User: What chemical problem does a binder face at this site on MraZ, the transcriptional regulator from Actinomycetota?

Expert: The site is mostly strands and loops, crowded with arginines but interspersed with acidic residues and offering little hydrophobic surface. A binder has to suit one charge without offending its neighbor, and its polar contacts must compete with water. All structures and outcomes here come from computation, not measurement.

User: The target sequence is: MFLGEFQHSLDAKGRIILPSKIRSELESGLVITRAPDGCLWVMARADFYAWADRLRERARMGDPRWRDVLRFIFSGAHEDRPDRQGRISVPEHLREHAGLEREVTIAGADDRIEVWKRERWEERRAAAAARMGEDLGDLGF

The starting design, a 77-residue minibinder, is: SADDVSDEDVARAIARLRRLRELGYESEIDEQFDDEDIELIERYERGELSPDERRDIKLFVENIEEFVARIEERARQ

On the binder's third helix, E36 forms salt bridges with the target's K13 and R15. What does E36->R do?

Expert: The mutant ranks far lower, and the model cannot place it reliably on the target. Reversing the charge probably turns attraction to this basic patch into repulsion. The starting design remains the template, the best design so far, on which each new mutant is built.

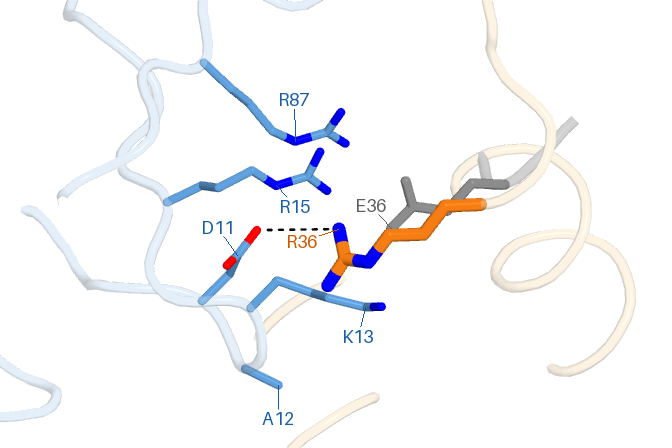
E36->R near the target's K13, R15 and R87, with the old side chain gray, the new one orange and target residues blue. These views use one predicted model apiece and draw its polar contacts as dashes; the text goes by what most predictions agree on, which may be fewer bonds.

User: What about D3->E + E62->V? D3, in the opening loop, pairs with the target's R118 near its acidic E103, while E62, on the fourth helix, hydrogen-bonds to the target's S20.

Expert: The rank is about the same. E3 keeps the salt bridge, V62 has no lasting contact, and the binder's F60 slips off the target's I17 and R87. The bond to S20 seems dispensable, and neither mutation is kept.

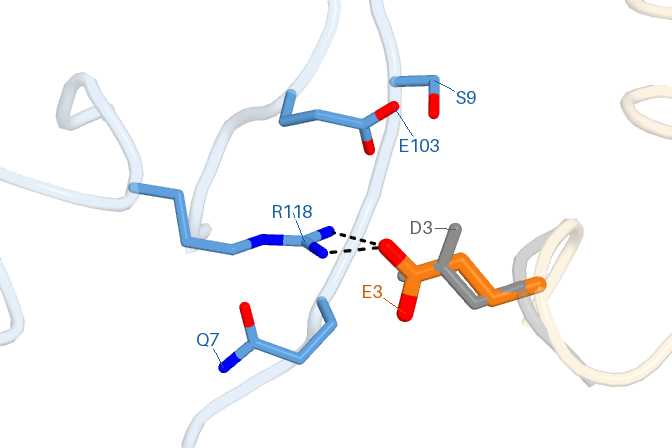
D3->E with the target's Q7, S9, E103 and R118.

User: Q32, on the second helix, bonds through its backbone to the target's Q85. How does Q32->Y fare?

Expert: It is predicted to bind worse, with no dependable binding arrangement. The old contact does not explain this, since tyrosine has the same backbone. Perhaps a rigid ring fits poorly against this polar target loop.

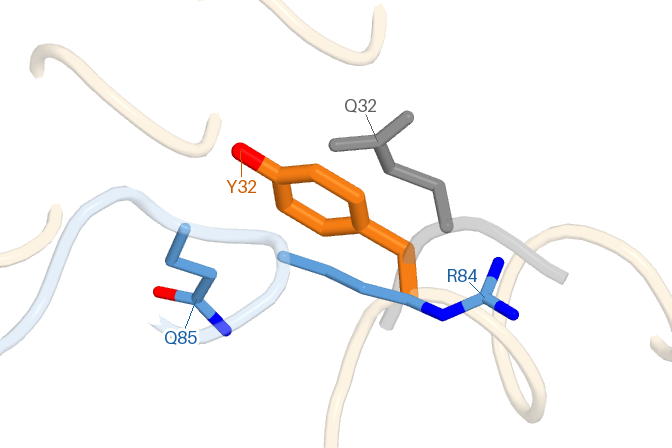
Q32->Y beside the target's R84 and Q85.

User: R55, on the fourth helix, lies against the target's like-charged R102 and pairs with its E103. And R55->D?

Expert: Predicted binding hardly changes, so the template stays. D55 bonds to R102 through its backbone, and the binder's F60 again loses its packing. Relief from repulsion may offset the lost salt bridge.

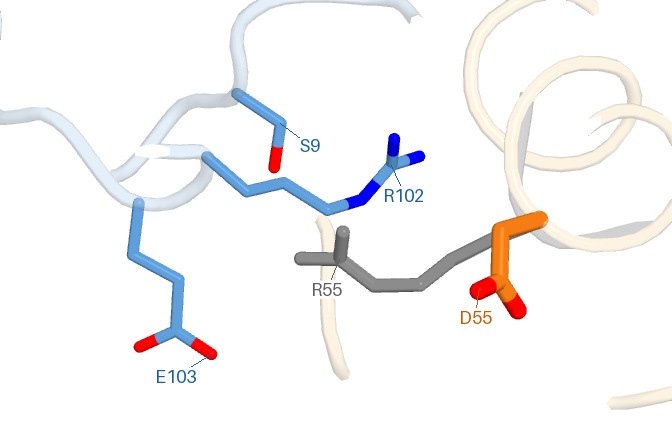
R55->D among the target's S9, R102 and E103.

User: The binder's terminal S1 hydrogen-bonds to the backbone of the target's Q7. What happens with S1->D?

Expert: It ranks level with the template and is not adopted. D1 rests against Q7 without the bond, which probably matters little at an exposed chain end.

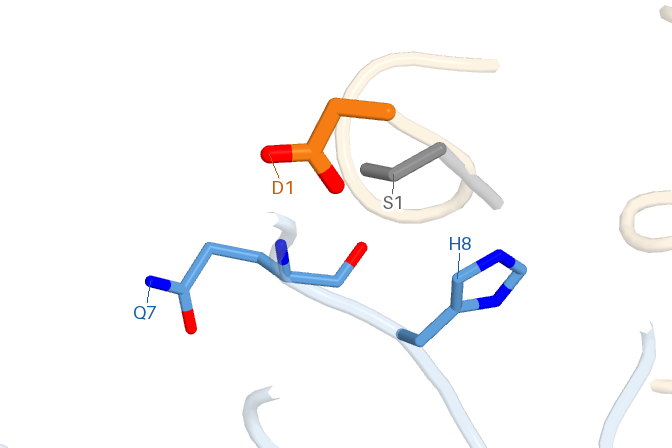
S1->D next to the target's Q7 and H8.

User: E31, on the second helix, uses its backbone to bond to the target's R84. What about E31->D?

Expert: The mutant is expected to bind about as well, and the template is unchanged. The bond survives, as one would expect when the main chain makes the contact.

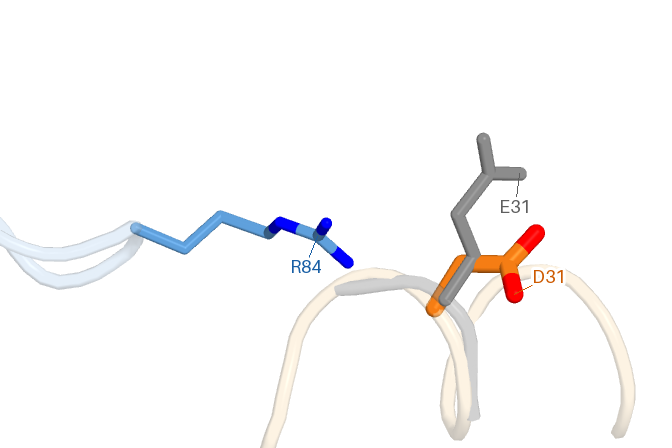
E31->D with the target's R84.

User: D34, in the loop after that helix, pairs with the target's R87 and sits near its acidic D83. How does D34->E do?

Expert: This one ranks higher and becomes the template. E34 packs against D83 and R84, forms a salt bridge with R84 and bonds to its backbone. Meanwhile the binder's E36 picks up R87. The extra methylene apparently lets the carboxylate reach a new partner without leaving the old one unpaired, although D83 remains close.

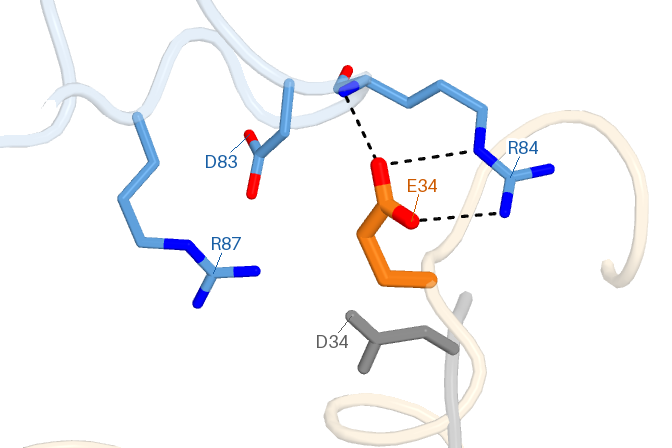
D34->E with the target's D83, R84 and R87.

User: What about Q32->R + R55->Y? In this template, Q32 has its backbone bond to the target's Q85, and R55 leans on the target's R102.

Expert: The pair is predicted to bind better, and both are carried forward. R32 bonds to the backbone of the target's R84, despite approaching its positive R23. Y55 packs on the target's S9 and R102 and hydrogen-bonds to S9, while the binder's D52 gains a salt bridge with R102. A neutral ring plausibly offers R102 a surface without repelling it, but neither mutation can be credited alone.

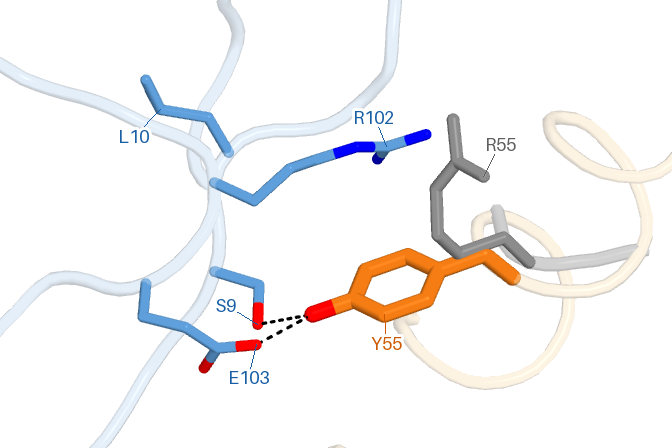
R55->Y with the target's S9, L10, R102 and E103.

User: F60, on the fourth helix, now only grazes the target's I17 and Q85. What does F60->Y do?

Expert: Its rank is essentially unchanged, so it is not kept. Y60 packs against the target's I17 and R87 and hydrogen-bonds to D11 and R87. Those bonds may only repay the cost of taking the hydroxyl out of water.

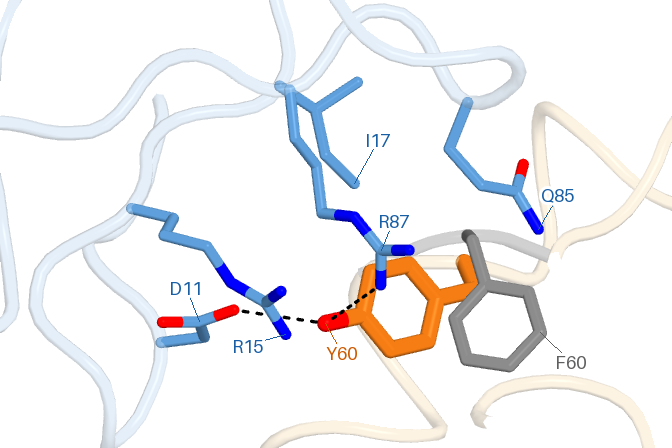
F60->Y among the target's D11, R15, I17 and R87.

User: E34 engages the target's R84 beside D83, and D37, on the third helix, pairs with the target's R87 and touches Q85. What about E34->Y + D37->E?

Expert: A much weaker binder is expected, and its position on the target is uncertain. Losing the carboxylate that holds R84 is a plausible cause, though the longer acid at 37 could contribute too.

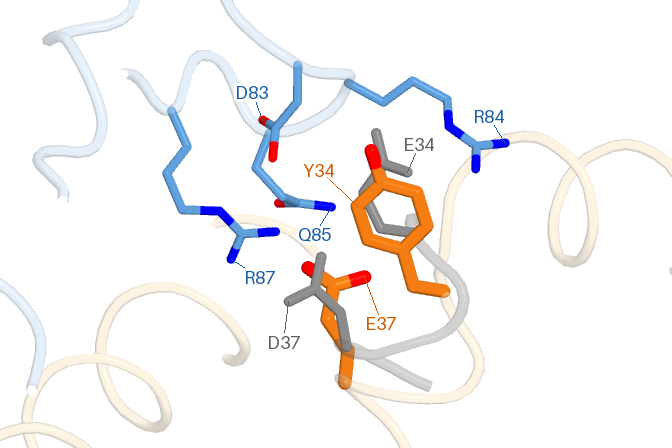
E34->Y + D37->E, laid onto the template's pose, with the target's D83, R84, Q85 and R87.

User: And Y55->I + N63->S? Y55 contacts the target's S9 and R102. N63, further along the same helix, hydrogen-bonds to the target's R23 and to both the side chain and backbone of Q85.

Expert: This mutant falls far lower in rank. I55 still touches R102 but loses S9, and S63 retains only a bond to Q85. Serine is probably too short to span the partners that asparagine's amide links, but the two effects cannot be separated.

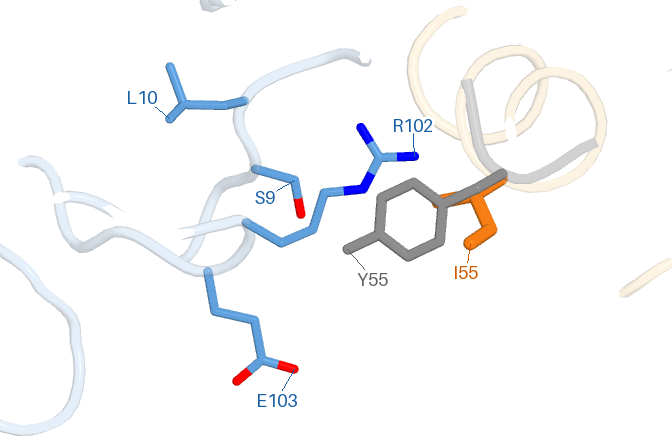
Y55->I with the target's S9, L10, R102 and E103.

User: D3 still pairs with the target's R118, close to E103. What does D3->E do alone?

Expert: It makes no real difference to predicted binding and is set aside. The salt bridge persists, and the backbone of the binder's A2 gains a bond to the target's S9. The loop seems to accommodate either acid.

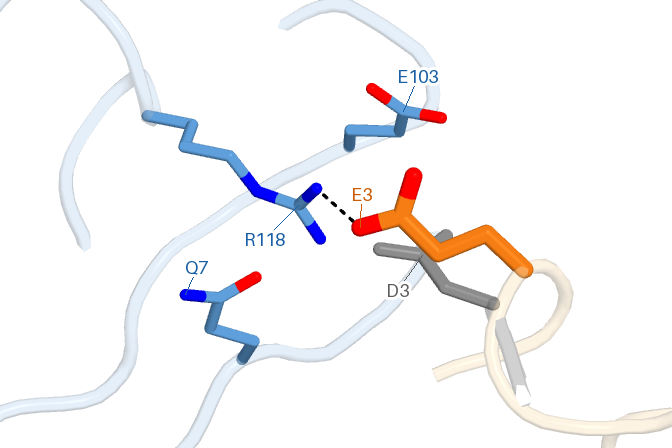
D3->E with the target's Q7, E103 and R118.

User: F33, in the loop between the second and third helices, packs against the target's Q85. How about F33->Y?

Expert: It is predicted to bind far worse. Y33 still meets Q85, while the binder's D37 loses its packing there. That small shift hardly explains so large a drop. The ring may occupy a snug space that cannot accept a hydroxyl.

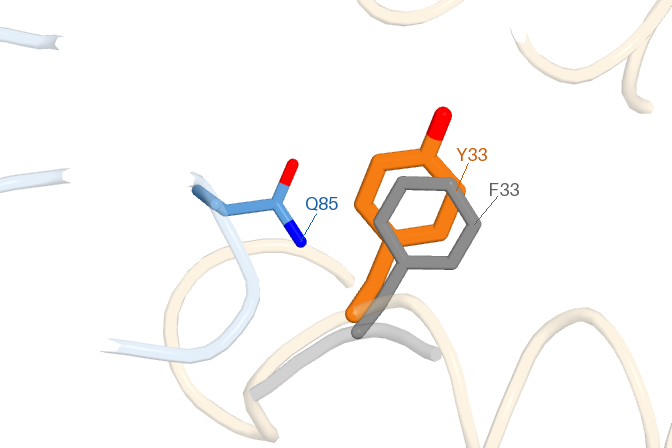
F33->Y against the target's Q85.

User: What about F33->L + E34->D + L59->S? F33 rests on the target's Q85, E34 holds its R84, and L59, on the fourth helix, covers its S9 and D11.

Expert: The combination ranks much lower. L33 only brushes the target's R84 and Q85, D34 returns to R87, and S59 trades packing for a hydrogen bond to S9. The binder's E36 also loses R87. Undoing the earlier gain at 34 probably hurts, and the smaller side chains at 33 and 59 may add to the loss.

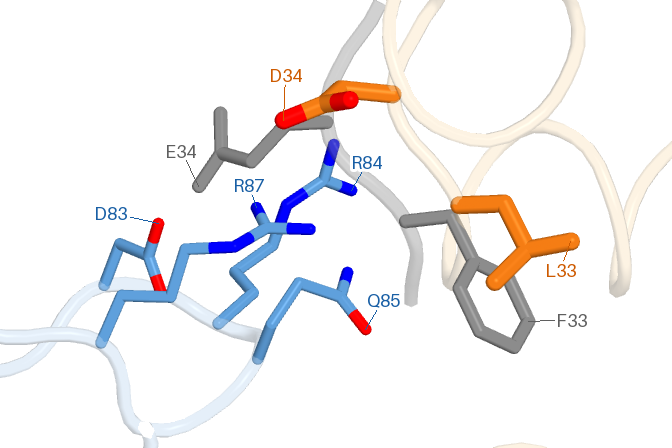
E34->D and F33->L with the target's D83, R84, Q85 and R87.

User: And R32->L + D52->Y + L59->R? R32 bonds to the backbone of the target's R84. On the fourth helix, D52 touches the target's A12 and pairs with R102, while L59 lies on its S9 and D11.

Expert: The mutant is expected to be a far weaker binder, and no trustworthy complex emerges. It removes polar side chains that made contacts and brings a positive charge near the target's R15. Any of these changes could be responsible.

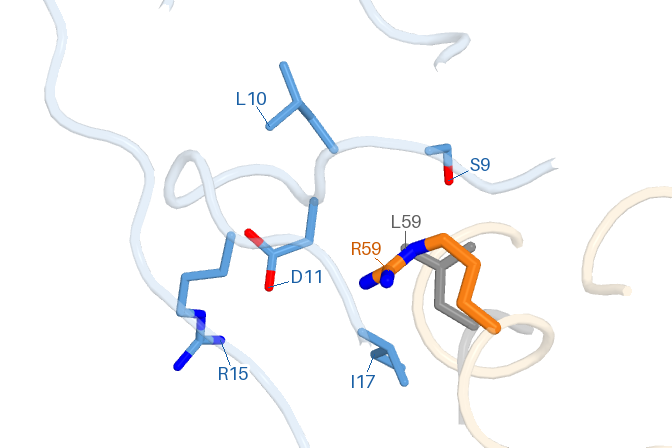
L59->R among the target's S9, D11, R15 and I17.

User: What happens with F33->L + D37->E? Both original residues pack on the target's Q85, and D37 also pairs with its R87.

Expert: Predicted binding is much worse. L33 gives up the packing and makes a backbone bond to the target's R84, while E37 keeps the contacts D37 had. Farther away, the binder's D3 loses the target's R118. Together with the tyrosine result, this suggests that 33 needs phenylalanine's particular shape, although D37->E may share the blame.

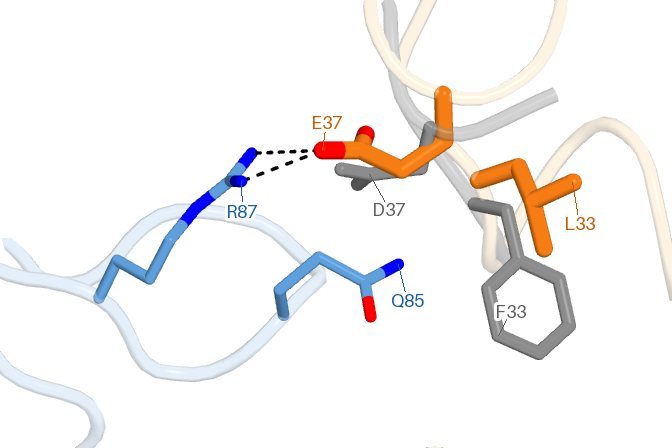
D37->E and F33->L with the target's Q85 and R87.

User: E42, on the third helix, has no lasting contact with the target. What does E42->G do?

Expert: The rank barely moves, and the template stays. G42 makes no contact either. Glycine generally destabilizes helices, but no such cost shows here.

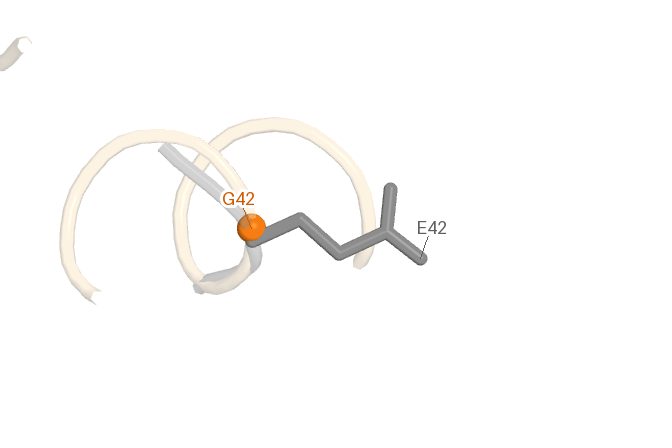
E42->G, with no target residue close enough to draw.

User: What about D3->E + L59->V + F60->Y? D3 pairs with the target's R118, L59 covers its S9 and D11, and F60 skims its I17 and Q85.

Expert: This mutant is expected to be a stronger binder and becomes the template with all three mutations. E3 keeps R118 and packs on the target's E103, and the binder's S1 now bonds to both. V59 preserves the leucine's contacts. Y60 hydrogen-bonds to the target's D11 and R15 and packs on D11, I17 and R87. In exchange, the binder's Y55 loses the target's S9, and D52 loses its salt bridge.

Neither D3->E nor F60->Y helped alone. The smaller valine may let the tyrosine settle more favorably, but L59->V is never tested by itself.

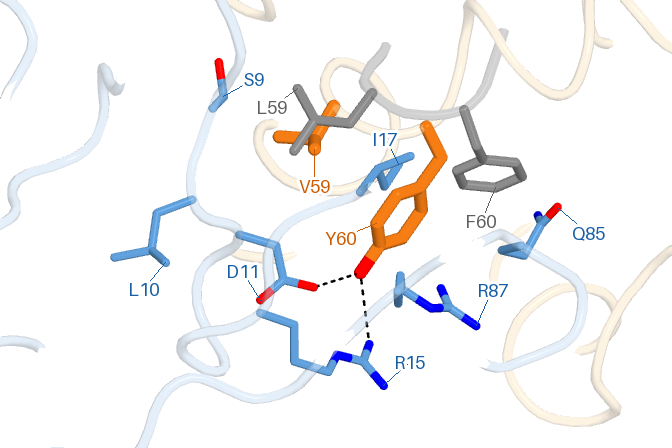
L59->V and F60->Y with the target's S9, D11, R15, I17 and R87.

User: L23, R43 and E62, on the binder's first, third and fourth helices, make no persistent target contacts in this template. How does L23->E + R43->K + E62->R fare?

Expert: It ranks about the same and is not kept. The new side chains also stay clear of the target, which probably explains the tolerance, though the binder's Y60 loses its bond to the target's R15.

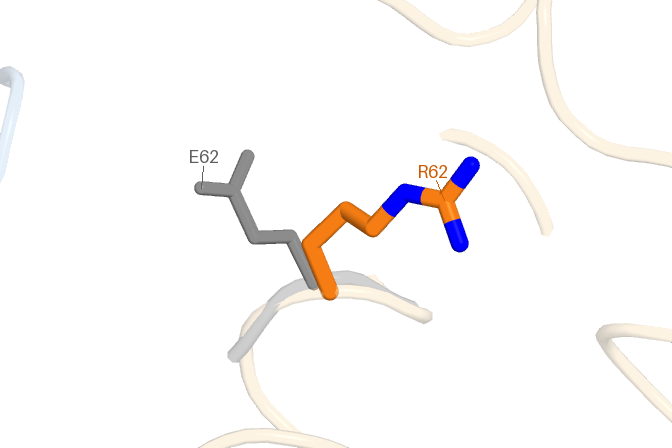
E62->R, with no target residue near enough to show.

User: Which design comes out best overall?

Expert: The one carrying D3->E + Q32->R + D34->E + R55->Y + L59->V + F60->Y. It ranks far higher than the start, and its interface is modelled with confidence.

Its sequence is: SAEDVSDEDVARAIARLRRLRELGYESEIDERFEDEDIELIERYERGELSPDERYDIKVYVENIEEFVARIEERARQ

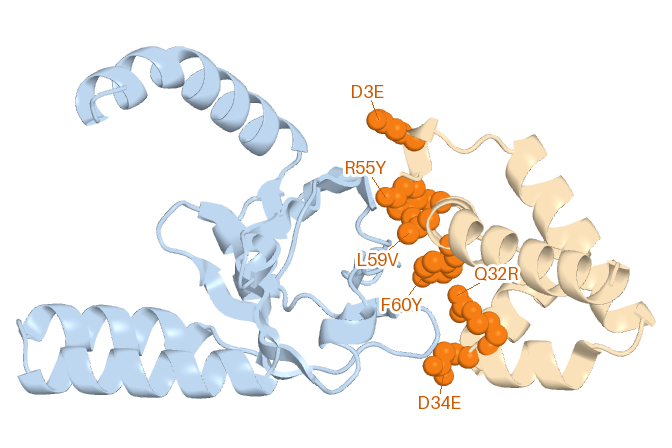
The whole final complex, with the target pale blue, the binder pale orange and side chains that differ from the start as orange spheres.

User: So what does this target want from a binder?

Expert: The predictions favor an acidic stretch facing the target's basic residues. The binder's E34 reaches R84, E36 meets K13, R15 and R87, and D37 pairs with R87. Length matters as well as charge, since glutamate outranks aspartate at 34. Just before these acids, they favor phenylalanine at 33 against the target's Q85, and a flexible polar side chain at 32.

On the fourth helix, the favored set is Y55 against the target's R102, a compact V59 over S9 and D11, Y60 combining packing on I17 with bonds to D11 and R15, and N63 linking R23 and Q85. The support for these comes from combined mutations. Either acid at binder position 3 can pair with the target's R118, and positions 1, 23, 31, 42, 43 and 62 tolerate the changes tried.

The clearest things to avoid are a positive charge at 36 and tyrosine at 32 or 33. Leucine at 33, glutamate at 37, loss of the acid at 34, and serine at 59 or 63 also warrant caution, though each appears only alongside other mutations.